The binder, a 72-residue miniprotein, covered a surface of a Bacillaceae competence protein formed mostly by β-strands and their neighboring loops. Aromatic and aliphatic side chains lay there among arginines and acidic residues. Every statement about binding here comes from predicted structures; neither structures nor outcomes were measured.

Target sequence: MTIEKYYLINQHMMYMFGFHDRNGKVCTLVRQLDCAFIVDRSPMEILDDSLRCIGFNLKGAMDTSKIIMGNNMMCPVMINHIHSICVFPDKSHKHEDTIWFNPYHILRTQSLKRKTHIEFRNRRTLIIDSKLFSFNHKWKAAEQLSKITIENANNPISFIIEPPRKVRKRRSKIRK

Starting binder, the first parent sequence: ESPDIVDYIFRYEVRRGGRRVTRVLFVTIDKEKRVATVIGSSEDDPGRSRLVSFETPQELIRFLRDYVRRNR

Predicted structure:
């Protein structure tokens, strides 16, 4: 098995995380439904690459997530609206070893000795150091972001927004 | 029902050239077949996975412990 030089997130991606290779370079280990492999790109580079290939970028996607979900450094990121691919981190994206999850593949979670035991829909499991409540909060946020983003894409009527309370430029025909 | 395949992410730190770097040992265990696939970031050929057969969990644990010790 060779190291991949380039990787775009697809529907089979379950999770990925960063690590240092022998030379100290940040690489990513990607877990897909049927395989796992190493990519010679950091997780943040993979996220940005995946977005740029469809006309977006990571900064824009993160800004959108912050607007919809609120400001934090652990916001989910919508990767591809057409294929319904969204990911969320188990901790701050500033850490290179942060694990990025595709919520679609998560079946259930449970507490295990201050850690979280994750069961995926394909019957794989993973234990992570995050506490259950904290992980589930981020998982739920990712599902909400995905739902909202897909609904907005399917109903692209920019005037169907809650009207501003201080009377500004007209932005919606519907008051809530 | 019960999960048959378990992923484990084992991270450890080493010093190389005065720097702290994080190594990873990624293990996928098929409990039914008693086979593990091992991918280590410290390998000379990091794209290479190893297939390890075991009869008991203790055999696998010993292999993984020895692997980490040799690659620190």
């Amino acid at each position: 098995m060779t190291i991949e030089k380039y990787y775009l997130i697809n529907q089979h991606m379950m999770y990925m995380f960063g690590f240092h290779d022998r030379n100290g370079k940040v690489c990513t280990l990607v877990r897909q439904l049927d395989c796992a492999f190493i990519v010679d790109r950091s997780p943040m580079e993979i996220l940005d690459d995946s977005l740029r290939c469809i006309g977006f970028n990571l900064k824009g996607a993160m800004d959108t997530s912050k607007i919809i979900m609120g400001n934090n450094m652990m916001c989910p990121v919508m990767i591809n609206h057409i294929h319904s691919i969204c990911v969320f981190p188990d901790k701050s994206h500033k850490h290179e070893d942060t694990i990025w999850f595709n919520p679609y593949h998560i079946l259930r979670t449970q507490s295990l000795k201050r850690k979280t035991h994750i069961e995926f829909r394909n019957r794989r499991t993973l234990i992570i150091d995050s506490k259950l409540f904290s992980f589930n909060h981020k998982w739920k946020a990712a599902e909400q972001l995905s739902k909202i983003t897909i609904e907005n894409a399917n109903n692209p009527i920019s005037f169907i927004i809650e009207p501003p309370r201080k009377v500004r430029k007209r932005r919606s025909k519907i008051r809530k | 029902e019960s999960p048959d395949i378990v992923d484990y992410i084992f991270r450890y730190e080493v010093r190389r050239g005065g720097r702290r770097v994080t190594r990873v040992l990624f293990v996928t265990i098929d409990k039914e077949k008693r086979v593990a696939t091992v991918i280590g970031s410290s390998e000379d050929d990091p794209g290479r996975s190893r297939l390890v057969s075991f009869e008991t969990p203790q055999e696998l644990i010993r292999f993984l412990r020895d692997y980490v010790r040799r690659n620190r």

The mutant p.Ser41Glu was predicted to be neutral and was not kept. In a binder loop, Ser41 had rested against target Phe19, whereas the longer glutamate lay against target Asp21. The salt bridge from binder Asp44 to target Arg22 was among the contacts lost, suggesting that this region tolerated some rearrangement.

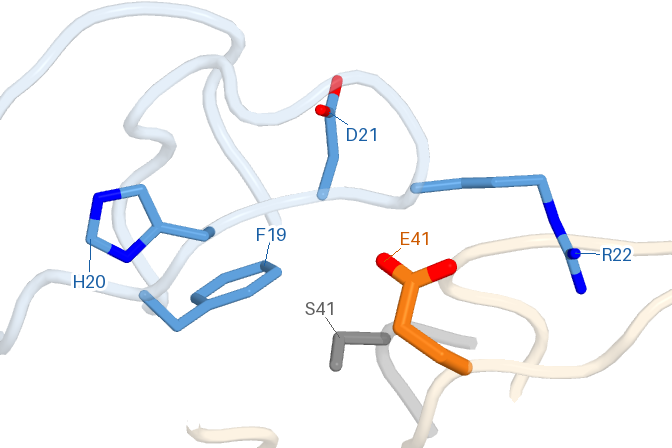
The p.Ser41Glu site with target Phe19, His20, Asp21 and Arg22, showing the old side chain in gray, the new in orange and target residues in blue. The close-ups each come from a single predicted structure, whose polar contacts are dashed; some don't hold up in repeat predictions, and the text doesn't count them.

With p.Ile5Val, the ranking was essentially unchanged, and the parent sequence stayed. Like isoleucine, valine in the binder's first strand packed against target Arg124 and made a backbone hydrogen bond with target Thr125. The missing methyl group apparently contributed little.

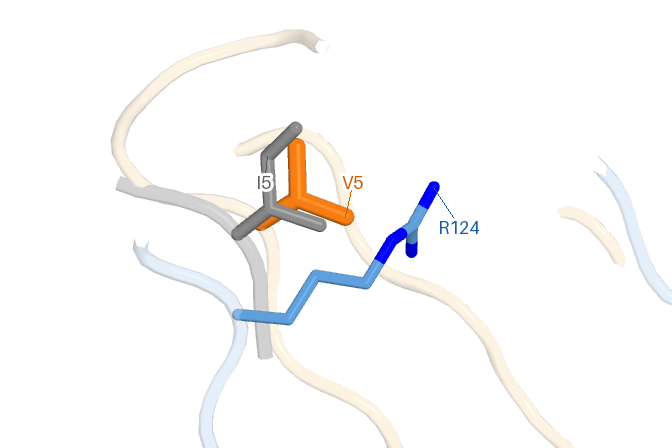
The p.Ile5Val site with target Arg124.

The combination p.Pro3Asp + p.Val6Phe + p.Asp7Gln ranked far lower and was dropped. Binder Pro3 had leaned on target Thr125, which Val6 only grazed. Binder Asp7, in the first strand, had formed salt bridges with target Arg31 and Arg124 and hydrogen-bonded to target Tyr15. The mutant could not be placed reliably on the target. Loss of the negative charge was a plausible cause, though no replacement was isolated.

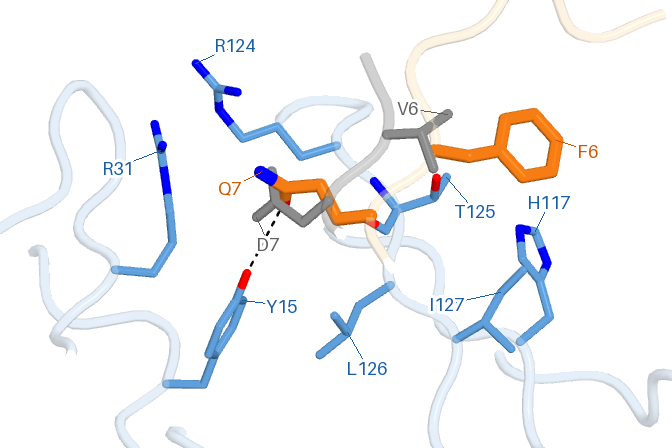
The p.Asp7Gln and p.Val6Phe sites with target residues including Tyr15, Arg31, Arg124 and Thr125.

On its own, p.Asp7Thr was strongly disfavored by the calculation and was discarded. No dependable binding arrangement emerged. Threonine suits a strand and can form hydrogen bonds, but it has no charge to offer target Arg31 and Arg124, which pointed to a need for the carboxylate.

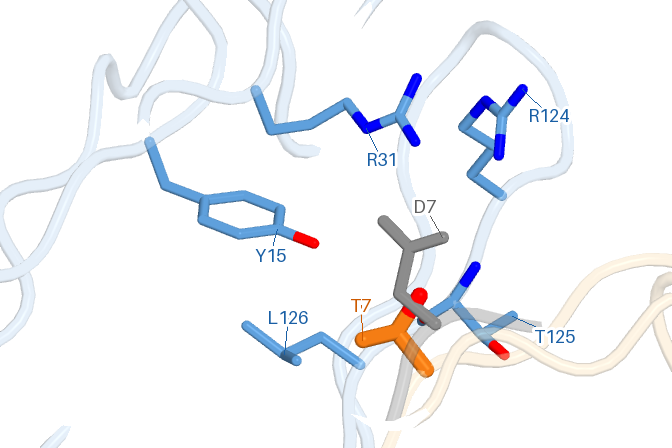
The p.Asp7Thr site with target Tyr15, Arg31, Arg124, Thr125 and Leu126.

The replacement p.Asp4Tyr ranked neither better nor worse and was set aside. The binder's loop aspartate had only brushed target Arg123, and the tyrosine found no lasting partner, as might be expected at the rim of the interface.

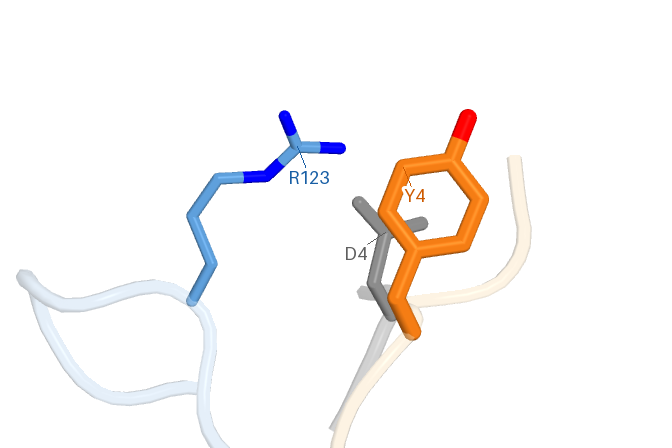
The p.Asp4Tyr site with target Arg123.

For p.Asp4Asn + p.Ile9Ala, the predicted effect was strongly deleterious, so the parent sequence stood. Binder Asn4 had no persistent target contact. In the first strand, Ile9 had packed against target Phe17 and Leu126, but alanine reached only Phe17. Binder Arg11 also came near the like-charged target Lys91. Since position 4 had tolerated tyrosine, reduced hydrophobic packing at position 9 was the likelier cause.

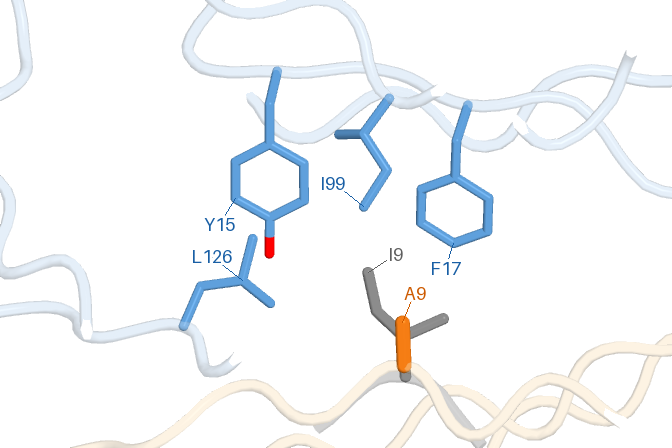
The p.Ile9Ala site with target Tyr15, Phe17, Ile99 and Leu126.

The mutant p.Glu1Gln + p.Asp7Gln + p.Gly47Trp ranked much worse and was not retained. Its position on the target was uncertain. Binder loop residues Glu1 and Gly47 had made only glancing contact, with target Arg123 and the target's N-terminus respectively. Suspicion therefore fell on removing the charge of binder Asp7, although the bulky tryptophan could have contributed.

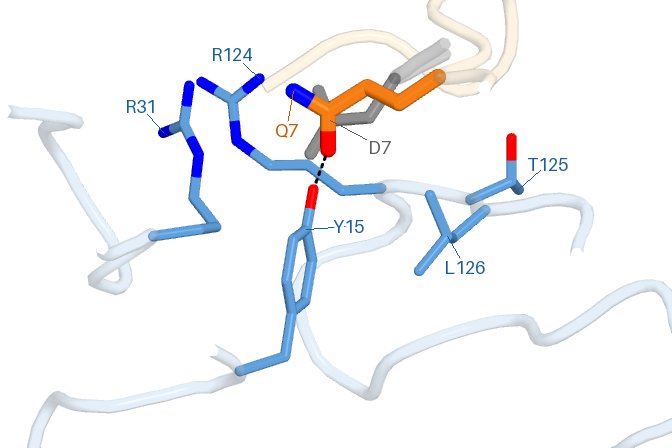
The p.Asp7Gln site with target Tyr15, Arg31, Arg124, Thr125 and Leu126.

The calculation heavily disfavored p.Asp7Gly, which was also left behind. Glycine kept the backbone hydrogen bond to target Thr125 and added another to target Ile127, but the side-chain links to target Tyr15, Arg31 and Arg124 vanished. So did the hydrogen bond from binder Thr28 to target Arg31. Strand pairing and new packing nearby apparently could not substitute for the aspartate's network.

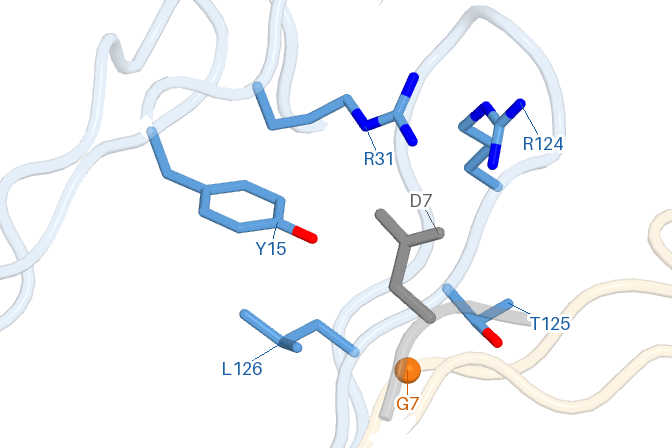
The p.Asp7Gly site with target Tyr15, Arg31, Arg124, Thr125 and Leu126.

Together, p.Ile9Tyr + p.Thr22Ala + p.Arg23Ala ranked far below the parent sequence and were dropped. Binder Tyr9 kept target Phe17, exchanged Leu126 for Ile99 and hydrogen-bonded to the target backbone at Asp97 and Ile127. In the binder's second strand, position 22 lost its backbone pairing with target His20, and position 23 lost hold of target Asp21 and Arg22. Binder Ile5 also let go of its partners. The larger ring may have displaced the first strand, but its effect could not be separated from that of the alanines.

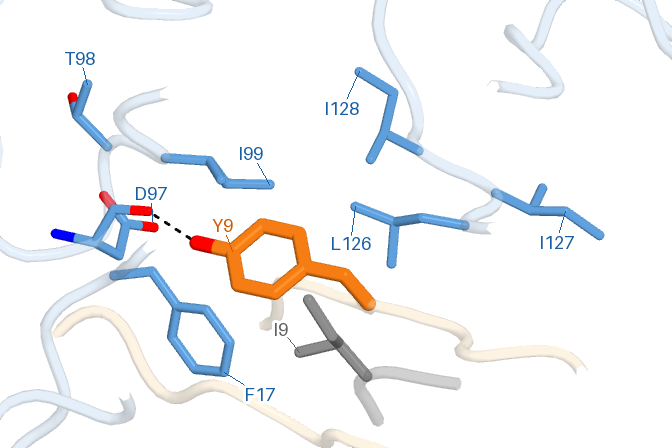
The p.Ile9Tyr site with target residues including Phe17, Asp97, Ile99, Leu126 and Ile127.

A neutral result was predicted for p.Val24Met + p.Arg48Tyr, leaving the parent sequence in place. In the second strand, methionine preserved valine's packing against target Phe17 and Phe19 and extended to Leu29, while binder loop residue Tyr48 settled against target Ile3. These gains may have been offset by the loss of the binder Asp44 salt bridge to target Arg22 and of binder Pro46 packing against target Ile3.

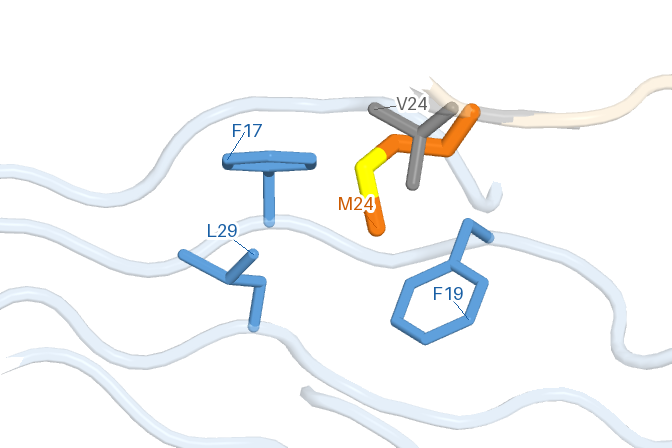
The p.Val24Met site with target Phe17, Phe19 and Leu29.

The pair p.Glu1Tyr + p.Gly47His ranked about level with the parent sequence and was not adopted. Binder Tyr1 packed against target Arg123, while His47 made no stable contact. Binder Arg48 and Ser49 engaged the target's N-terminus as Pro46 released it. These peripheral contacts seemed largely interchangeable.

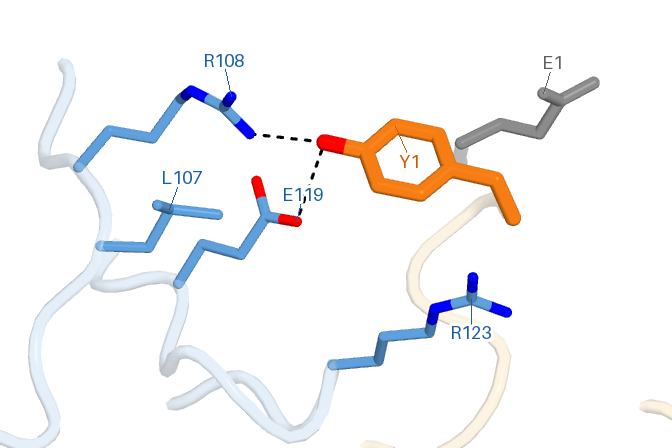
The p.Glu1Tyr site with target Leu107, Arg108, Glu119 and Arg123.

The mutant p.Ile5Val + p.Thr28Arg + p.Ile39Arg was predicted to be highly deleterious and was discarded. No reliable complex was obtained. Valine at position 5 had been tolerated alone, which implicated the arginines. Binder Thr28, in the second strand, had hydrogen-bonded to target Arg31, so a positive charge there could be repelled. Binder Ile39, in the third strand, had packed against target Met1, a nonpolar contact poorly suited to a charge. Either could have been responsible.

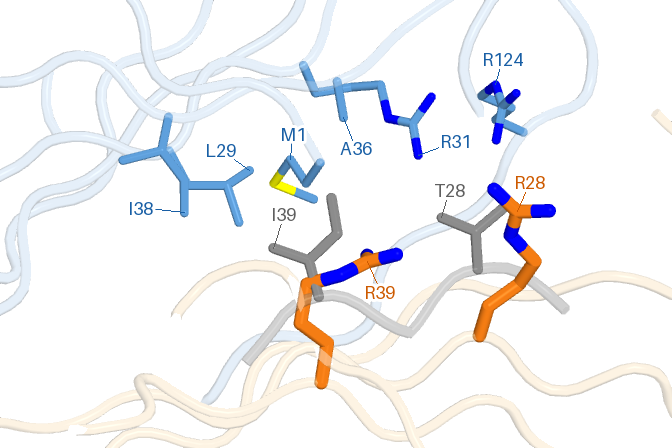
The p.Ile39Arg and p.Thr28Arg sites with target residues including Met1, Leu29, Arg31 and Ile38.

The replacement p.Ile5Leu ranked higher and became the parent sequence. Leucine kept the packing against target Arg124 and the backbone pairing with target Thr125, and its backbone made a further hydrogen bond to Thr125. Unlike isoleucine and valine, leucine branches away from the backbone, which may have let the strand sit better. The gain came despite binder Arg23 approaching the like-charged target Arg22.

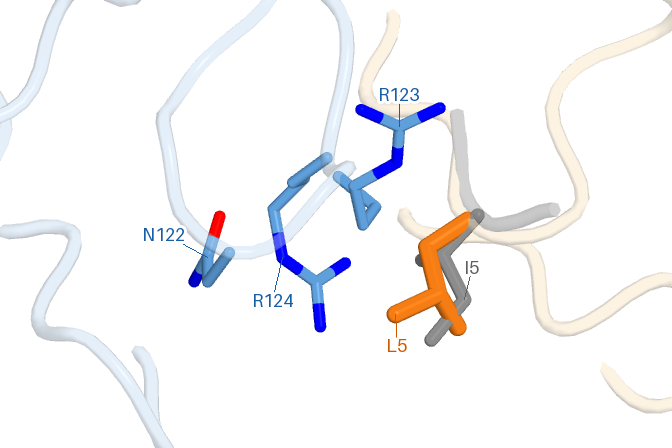
The p.Ile5Leu site with target Asn122, Arg123 and Arg124.

On that background, p.Ser2Pro + p.Val24Asn was favored by the calculation, and both replacements were carried forward. Binder position 2 had no steady contact before or after. Asn24 gave up target Phe17 but still packed against Phe19, and it hydrogen-bonded to both the backbone and side chain of target His20. Binder Ile39 moved against target Phe19 as Ser41 left it. The amide plausibly satisfied polar groups that valine and methionine could not, though proline may also have helped by stiffening the binder's N-terminus.

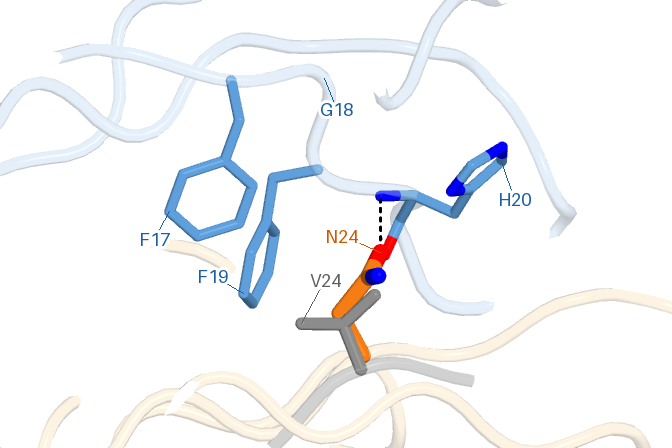
The p.Val24Asn site with target Phe17, Gly18, Phe19 and His20.

The mutant p.Val6Ser ranked far worse than this parent sequence and was not kept. Valine in the first strand had only skimmed target Arg124 and Thr125, whereas serine hydrogen-bonded to Thr125. However, the binder shifted. Its first strand gained contacts with target Ile127 and Ile99, while binder Thr22 and Arg23 lost contacts with target His20 and Arg22. The new hydrogen bond may have come at the expense of the second strand's fit.

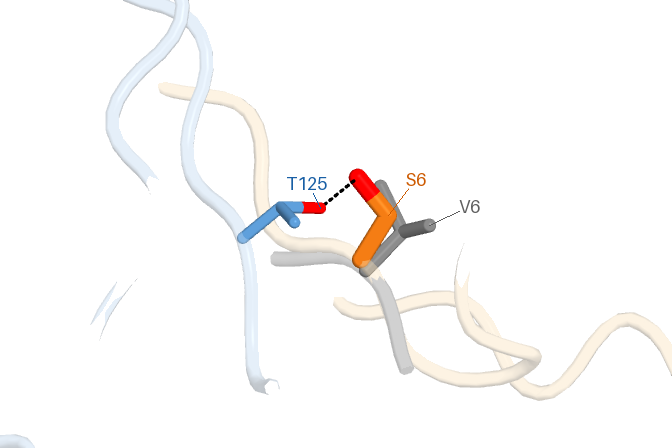
The p.Val6Ser site with target Thr125.

The combination p.Val6Ser + p.Val21Glu + p.Ser42Ala was predicted to be beneficial and became the parent sequence. Binder Ser6 again hydrogen-bonded to target Thr125. Glu21, in the second strand, only grazed target Asn23 and Gly24, and loop residue Ala42 lost the backbone hydrogen bond that serine had made to target Arg22. Binder Thr22 stayed against target His20 and gained a hydrogen bond to target Glu96, while binder Ile9 and Ile39 reached target Ile99 and Leu29, respectively. Binder Arg23 no longer crowded the charge of target Arg22. One or both accompanying replacements apparently reversed the effect of Ser6, but their own slight contacts did not explain how.

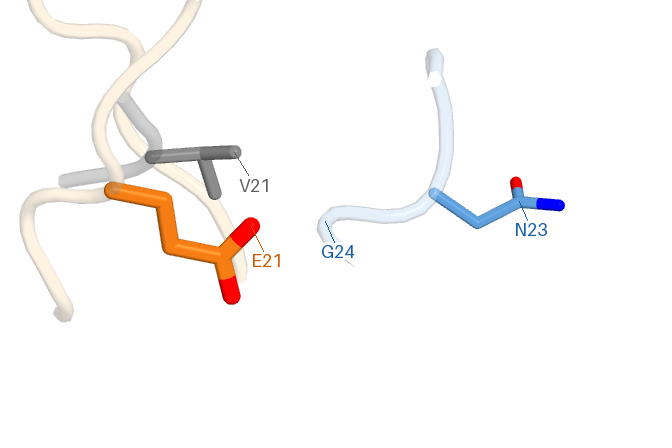
The p.Val21Glu site with target Asn23 and Gly24.

This mutant was the best overall, carrying p.Ser2Pro + p.Ile5Leu + p.Val6Ser + p.Val21Glu + p.Val24Asn + p.Ser42Ala. It ranked far higher than the starting binder, and its interface was predicted with confidence.

Final binder sequence: EPPDLSDYIFRYEVRRGGRRETRNLFVTIDKEKRVATVIGSAEDDPGRSRLVSFETPQELIRFLRDYVRRNR

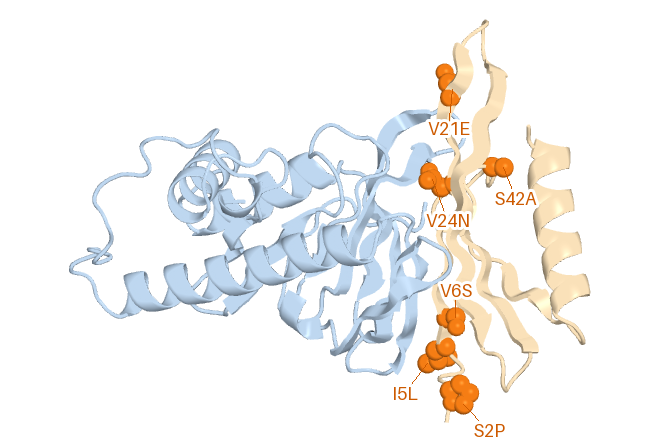
The whole final complex, with the target in pale blue, the binder in pale orange and side chains that differ from the start as orange spheres.

The predictions favored a binder whose first strand paired with target Thr125 and placed an aspartate at position 7, among target Tyr15, Arg31 and Arg124. They favored leucine at binder position 5 against target Arg124, and hydrophobic cover for target Phe17, Phe19, Leu29 and Leu126 from binder Ile9, Phe26 and Ile39, although Phe26 was never varied. The best-ranked design also offered small polar side chains to the target's polar groups: binder Asn24 to target His20, Thr22 to target Glu96 and Thr28 to target Arg31.

The clearest thing to avoid was an uncharged residue at binder position 7. Alanine or tyrosine at position 9 and arginines at positions 28 and 39 were also suspect, though seen only in combinations. Serine at position 6 was favored only alongside Glu21 and Ala42, and larger side chains in the binder's peripheral loops brought no predicted gain.